# Mutating an antibody Fv against a Paludisphaera helix-turn-helix regulator

The target is a helix-turn-helix transcriptional regulator from Paludisphaera, possibly a single domain of it.

Target sequence: MSCDGVEMGDSESHSAEWNELKREVSRRVREIRLELYGEHGGPMLASAIDVPYRNWVRYESGATMPGPALLRFLEVTGANPNWLLTGDGPRFSGQADQD

Starting Fv, numbered sequentially along each chain: VH: DVQLQESGPSLVKPSQTLSLTCSVTGDSSDDEIWSWIRKFPGNRLEYMGYVAFDGRAGYNPSLKSRISITRDTSKNQYYLDLNSVTTEDTATYYCANEDSDYWGQGTLVTVSA VL: DIVLTQSPATLSVTPGNSVSLSCRASQSVKDELHWYQQKSHESPRLLIKAASTLVSGIPSRFSGSGSGTDFTLSINSVETEDFGMYFCQQGYRWPVTFGGGTKLEIK

Backbone model:
């Protein structure tokens, strides 16, 4: 991410990059939920990490989880934080490289 | 500010599909989630469902097989389809954002033979 | 579904007096309990979010308290424009549900 003191137009471009990063993270959050809880399991995962369902819908749709919710999510699901944030590596922390 | 306006028929016959449109004007965020709520005679409110900016929708289980909520981002419009209506679907229908600080004016839909 | 039971169903009050409206949830909703006002021929208006947070633009005579299963909306010194329906809503567990409402009317 470039840290330049640019005008409003460049700020709009920078905001678009940030929004896309948030959407990618949300997509991976949803991927973990689908694998562990299925298509209709959003409410169950939200309950397991003690997050209001209203907020959970947002976290799967582009909103950033607050730190406490993220830590609970990682604890409950075993999702790999590096994969969640970057897309790199295995999806779950307990997974070893295969082969 | 954000303004919401419901539009659609005021009278629908039993067994038909009720179709409503929510038109949103003003500066809303790209990640807003939009919902449909209805108020029955007798002041009972029911949350019907939502649609997220990525097109995913969630529906009240009481309506699961009859309801569809969709969006057209280019028009900033959100749609409710309720199939196979009966007189028990007579209600005032509202659209609102998920935080519920913006509501449309409501549109009364009567289901009558 | 989480059932929200509001009481009383109707509350008659003389302007200037204070009132309290009750909402009880069938299971804990933590603080995710919201209060709405709906006057005749108007859309609902959010008054209190998250049990006790007054929404910007709502008069300070409104306040909310409670957590878990028992919640209260209080109106200090009721004014004539306050008459109408009041609903509680929970967004903690799917599906979102509303209480049956309390009608606040002039005595």

Every structure and every effect on binding here is a computer prediction, not a measurement.

## 1. Heavy E98D and light E32Y

In the starting design, our first reference, heavy Glu98 forms a salt bridge with target Arg54, and light Glu32 rests against target Pro52. Should we expect tighter or looser binding after heavy E98D with light E32Y?

Looser, by the prediction, and no reliable pose emerges. The shorter aspartate may reach the arginine less well, or tyrosine may crowd the proline, but we cannot separate the two.

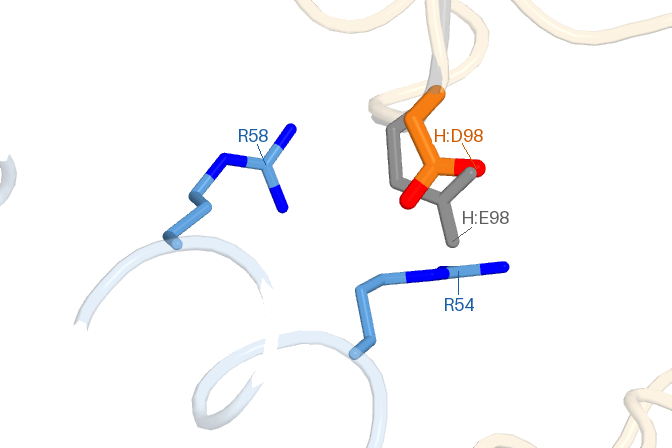
Heavy E98D is laid onto the earlier pose near target Arg54 and Arg58, with the old side chain gray, the new one orange and target residues blue. Throughout, dashed lines are the polar contacts of just the one model drawn; only those that persist from model to model count as bonds in the text.

## 2. Light G91L/Y92V

Light Gly91 and Tyr92 make backbone-to-backbone hydrogen bonds with target Arg54 and Tyr53, respectively. Light Tyr92 also hydrogen-bonds to target Asp50 and leans on Pro52. Would you agree with a colleague who expects G91L/Y92V to bind more poorly?

The prediction sides with the colleague, though it leaves the pose uncertain. A side chain in place of glycine, or a branched valine next door, could disturb the close approach of the backbones.

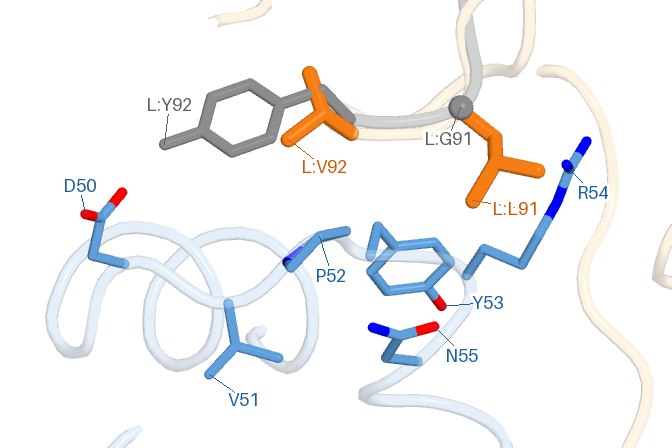
Light G91L/Y92V is laid onto the earlier pose beside target Asp50 through Asn55.

## 3. Light Q89L

Light Gln89, in CDR-L3, hydrogen-bonds to target Arg54. Does Q89L tighten or loosen the modelled complex?

Neither: predicted binding is about the same, so glutamine stays. Leucine makes no lasting contact with the target, which suggests that the hydrogen bond contributes little.

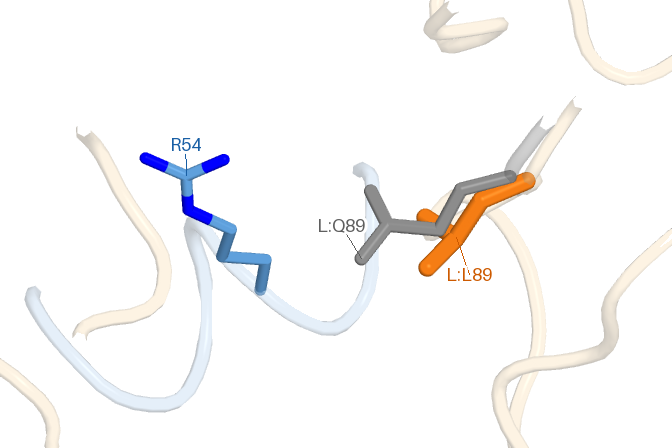
Light Q89L is shown with target Arg54.

## 4. Light Y92E/R93Q

Light Tyr92 engages target Asp50, Pro52 and Tyr53, while light Arg93 lies against target Ser47 and hydrogen-bonds to it. Would Y92E/R93Q be a gain or a loss for binding?

A large predicted loss, with no dependable structure to inspect. Glutamate would bring a negative charge near target Asp50 just as the neighbouring positive charge disappears, so repulsion is a plausible cause.

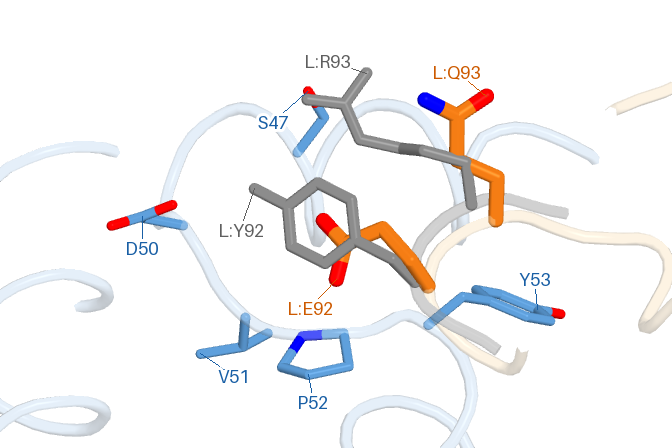
Light Y92E/R93Q is shown with target Ser47 and Asp50 through Tyr53.

## 5. Heavy Y50N/D99G

Heavy Tyr50, in CDR-H2, hydrogen-bonds to target Tyr53 and presses against Val57. Heavy Asp99, in CDR-H3, forms a salt bridge with target Arg58. How does predicted affinity change with Y50N/D99G?

It falls sharply, and the binder cannot be placed with confidence. Asparagine lacks the ring's packing surface, and glycine removes a charge while making the loop more flexible. Either change could be responsible.

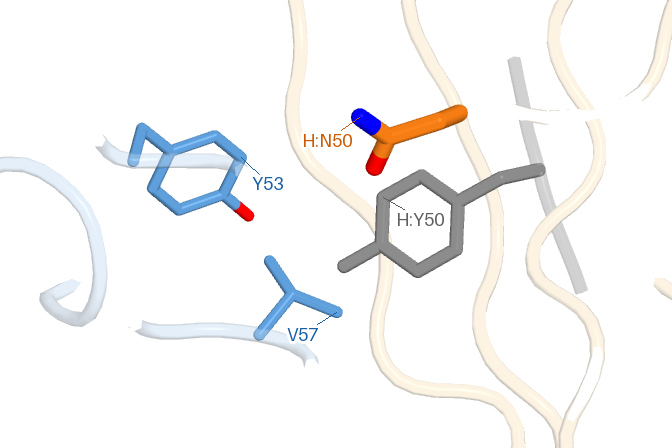
Heavy Y50N is shown with target Tyr53 and Val57.

## 6. Light R93Q

Return to light Arg93 and its hydrogen bond and packing with target Ser47. What does R93Q alone do to computed affinity?

It lowers it, leaving no trustworthy pose. Glutamine can still form hydrogen bonds, so arginine's reach or charge may be what is missed. The drop is milder than with light Y92E/R93Q, suggesting that Y92E adds harm of its own there.

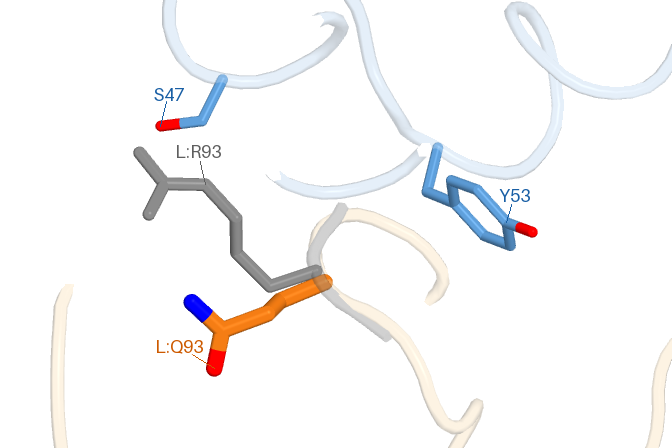
Light R93Q is shown with target Ser47 and Tyr53.

## 7. Heavy D30S and light R93Y

Heavy Asp30, in CDR-H1, only grazes target Arg23, and light Arg93 still holds target Ser47. Is binding tighter or looser after heavy D30S with light R93Y?

Tighter, the model predicts, and this variant becomes the reference. Heavy Ser30 has no stable partner, and light Tyr93 just brushes target Ser47 and Tyr53. Elsewhere, heavy Asp54 settles against target Ser61, and heavy Phe53 leaves target Arg23. These contacts do not explain the gain, and neither mutation can take the credit alone.

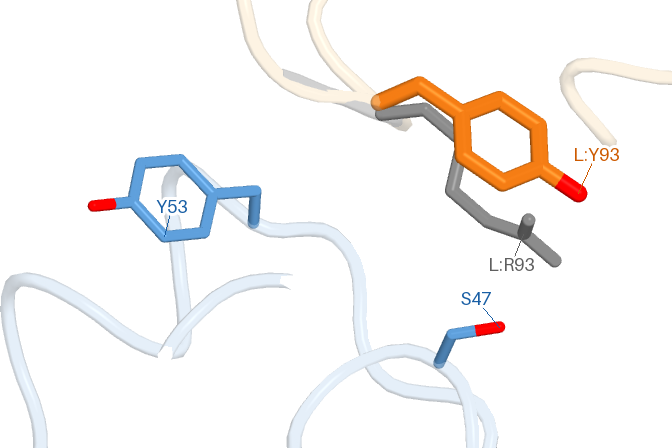
Light R93Y is shown with target Ser47 and Tyr53.

## 8. Heavy D54S

Heavy Asp54, in CDR-H2, forms a salt bridge with target Arg30 and meets Ser61 through packing and a hydrogen bond. Is it true, as our colleague supposes, that D54S binds more poorly than the reference?

Yes, far more poorly in the prediction, and no clear pose remains. Serine is short and neutral, so the likeliest cause is the lost charge pairing with target Arg30.

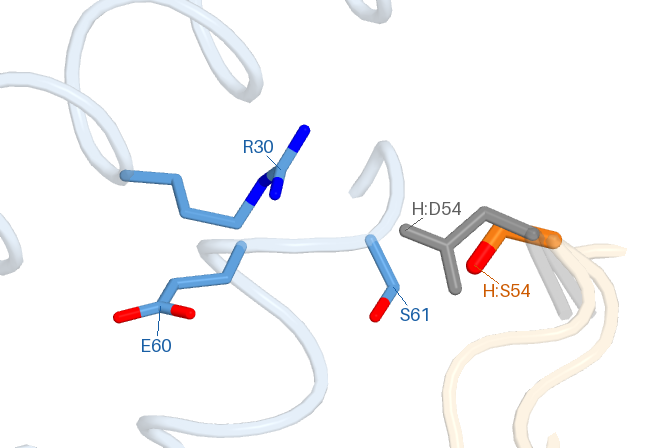
Heavy D54S is shown with target Arg30, Glu60 and Ser61.

## 9. Heavy D99N and light K30E

Salt bridges join heavy Asp99 to target Arg58 and light Lys30 to target Asp50. In the model, does heavy D99N with light K30E tighten or loosen the complex?

It loosens the modelled complex greatly, leaving the geometry unresolved. One mutation neutralises an acid facing an arginine, and the other sets an acid opposite an aspartate. Both could hurt, in proportions we cannot tell.

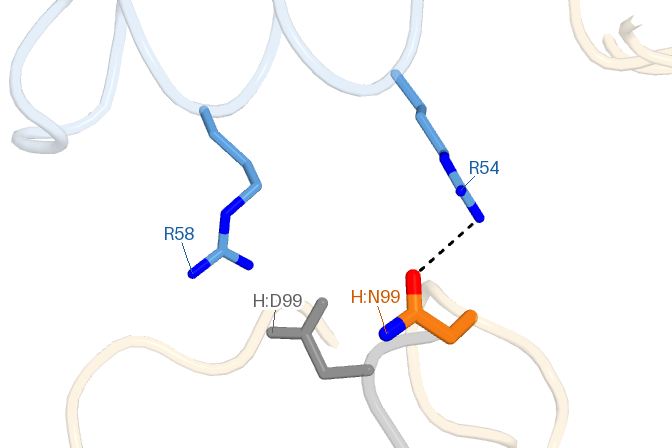
Heavy D99N is shown with target Arg54 and Arg58.

## 10. Heavy F53T/R56N

In CDR-H2, heavy Phe53 lies against target Ser61 and Gly62. Heavy Arg56 forms a salt bridge with target Glu60, but also touches target Arg30 and sits near Arg33. Would F53T/R56N be a gain or a loss?

A predicted gain, and both mutations join the reference. Heavy Thr53 makes no persistent contact, and heavy Asn56 only skims target Arg30, Arg33 and Glu60. Relief of repulsion among the arginines may outweigh the lost salt bridge.

The pose also shifts, so the cause may be broader. Heavy Ser30 gains a backbone hydrogen bond with target Arg58, and heavy Ile33 trades that arginine for target Tyr53 and Arg54. Heavy Glu98 loses its bridge to target Arg54, and heavy Asp54 its packing against target Ser61.

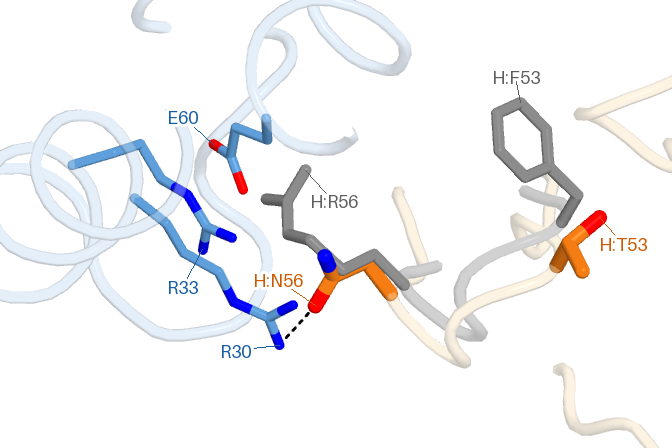
Heavy F53T/R56N is shown near target Arg30, Arg33 and Glu60, with the old binder laid onto the new pose.

## 11. Light Y92L

Light Tyr92 now rests on target Asp50 and Pro52 and hydrogen-bonds to that aspartate's backbone. What happens to predicted affinity with Y92L?

It rises, and the mutation is carried into the reference. Leucine nestles against target Val51 and Pro52, nonpolar neighbours that probably suit its shape. Heavy Tyr47 also gains packing against target Tyr53. The improvement comes even though light Lys30 loses its salt bridge to target Asp50.

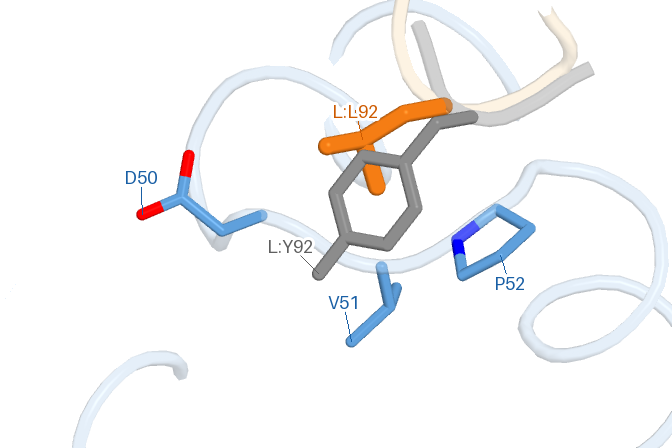
Light Y92L is shown with target Asp50, Val51 and Pro52.

## 12. Heavy E98D and light Y93R

Heavy Glu98 now pairs with target Arg58. Light Tyr93 lies across target Ser47 and Asp50, hydrogen-bonding to the latter. What does heavy E98D with light Y93R do to computed affinity?

It lowers it. Yet heavy Asp98 keeps the salt bridge and adds a backbone hydrogen bond with target Arg54, while light Arg93 pairs with target Asp50 and hydrogen-bonds to the backbone of Ser47. Further salt bridges link heavy Glu32 to target Arg58 and light Lys30 to target Asp50.

Against that, light Lys30 approaches the like charge of target Arg72, and target Arg58 loses its hydrogen bond with heavy Ser30 and its packing with heavy Glu32. The contacts give no clear explanation, and they warn us against judging a design by its salt bridges.

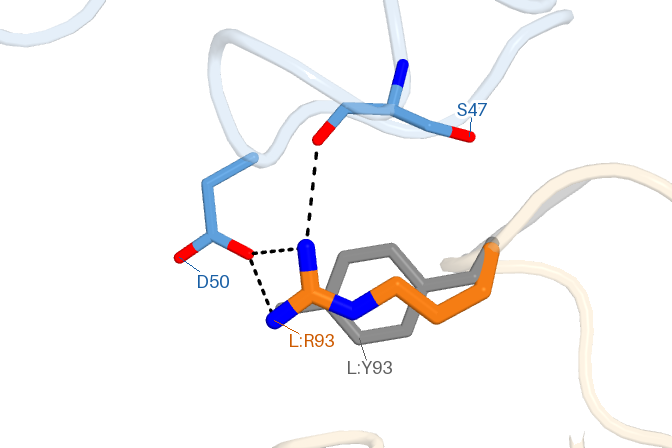
Light Y93R is shown with target Ser47 and Asp50.

## 13. Heavy N56K and light Y93L

Heavy Asn56 lightly contacts target Arg33, Glu39 and Glu60, and light Tyr93 still covers target Ser47 and Asp50. Tighter or looser after heavy N56K with light Y93L?

Much looser, in the prediction, with no credible pose. Lysine returns a positive charge near target Arg33, and leucine cannot supply tyrosine's hydrogen bond. Either might account for the result.

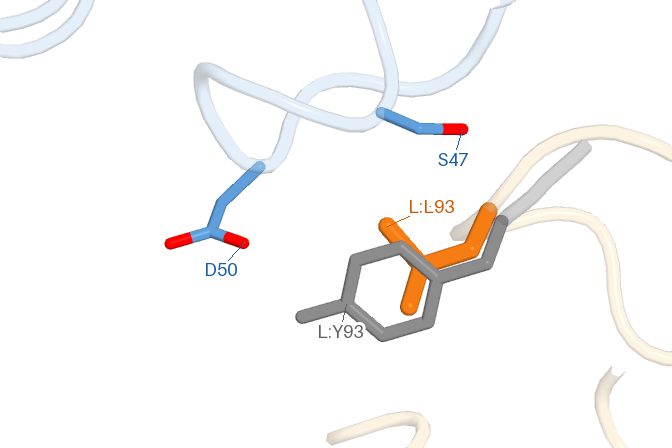
Light Y93L is laid onto the earlier pose beside target Ser47 and Asp50.

## 14. Heavy E98D and light L92F

Heavy Glu98 bridges to target Arg58, and light Leu92 sits against target Val51 and Pro52. Our colleague expects weaker binding from heavy E98D with light L92F. Do you?

The model agrees with the colleague. Heavy Asp98 loses the bridge and only grazes target Arg54, while light Phe92 meets target Asp50 and Pro52 but not Val51. Heavy Ser30 loses its bond with target Arg58, and heavy Tyr47 its packing against target Tyr53. The shorter acid, the bulkier ring or both may fit less well.

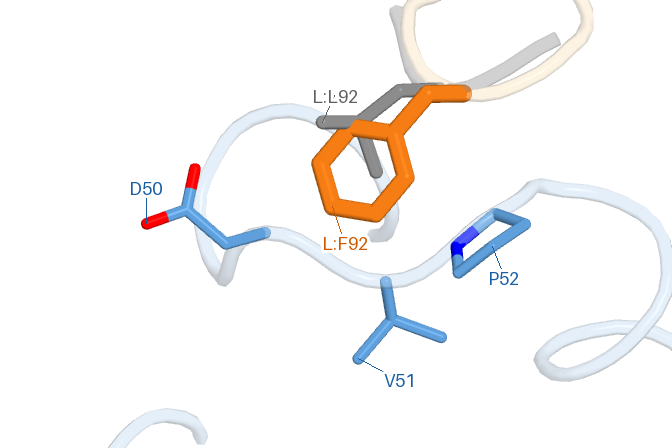
Light L92F is shown with target Asp50, Val51 and Pro52.

## 15. Heavy Y50F

Heavy Tyr50 is now tucked against target Pro43, Tyr53 and Val57. Does Y50F tighten or loosen the modelled complex?

Neither: predicted binding is comparable, and the reference keeps its tyrosine. Phenylalanine touches the same residues, although heavy Tyr47 no longer presses on target Tyr53. The ring appears to matter more than its hydroxyl.

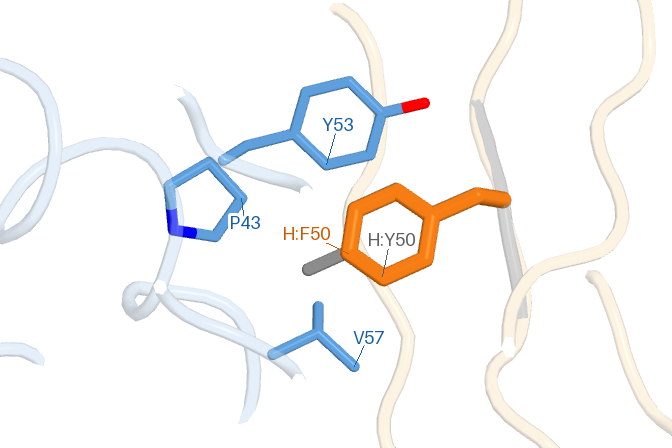
Heavy Y50F is shown with target Pro43, Tyr53 and Val57.

## What does this target want from a binder?

The best design is variant 11, carrying heavy D30S/F53T/R56N and light Y92L/R93Y. It is predicted to bind far better than the start, through a confidently modelled interface.

Final sequence: VH: DVQLQESGPSLVKPSQTLSLTCSVTGDSSSDEIWSWIRKFPGNRLEYMGYVATDGNAGYNPSLKSRISITRDTSKNQYYLDLNSVTTEDTATYYCANEDSDYWGQGTLVTVSA VL: DIVLTQSPATLSVTPGNSVSLSCRASQSVKDELHWYQQKSHESPRLLIKAASTLVSGIPSRFSGSGSGTDFTLSINSVETEDFGMYFCQQGLYWPVTFGGGTKLEIK

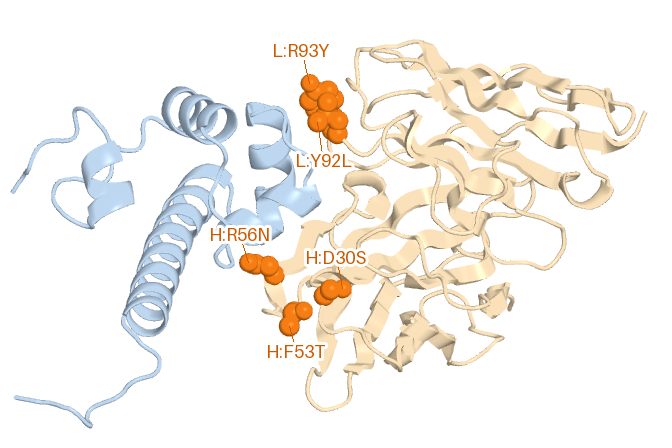
The whole final complex is shown with the target pale blue, the binder pale orange and side chains that differ from the start as orange spheres.

The predictions favor nonpolar and aromatic packing around target Pro43, Tyr53 and Val57, supplied by heavy Ile33, Tyr47 and Tyr50 and light Trp94 and Val96. Of these, only heavy position 50 is probed, and phenylalanine serves about as well there. Nearby, they favor leucine over tyrosine at light 92, facing target Val51 and Pro52. Tyrosine at light 93, over target Ser47 and Asp50, also looks useful, though only paired mutations support it.

Among the charges, the clearest preference is for heavy Asp54 opposite target Arg30. Glutamate at heavy 98, facing target Arg58, looks safer than aspartate, which appears only in losing pairs. Small, neutral polar residues at heavy 53 and 56 are favored together.

The predictions argue against serine at heavy 54, glutamine at light 93 and glutamate at light 92. More tentatively, they discourage a positive charge at heavy 56, an acid at light 30, bulk at light 91 and removal of the acid at heavy 99. Overall, they favor keeping the salt bridge to target Arg30 and improving side-chain fit over simply adding charged pairs.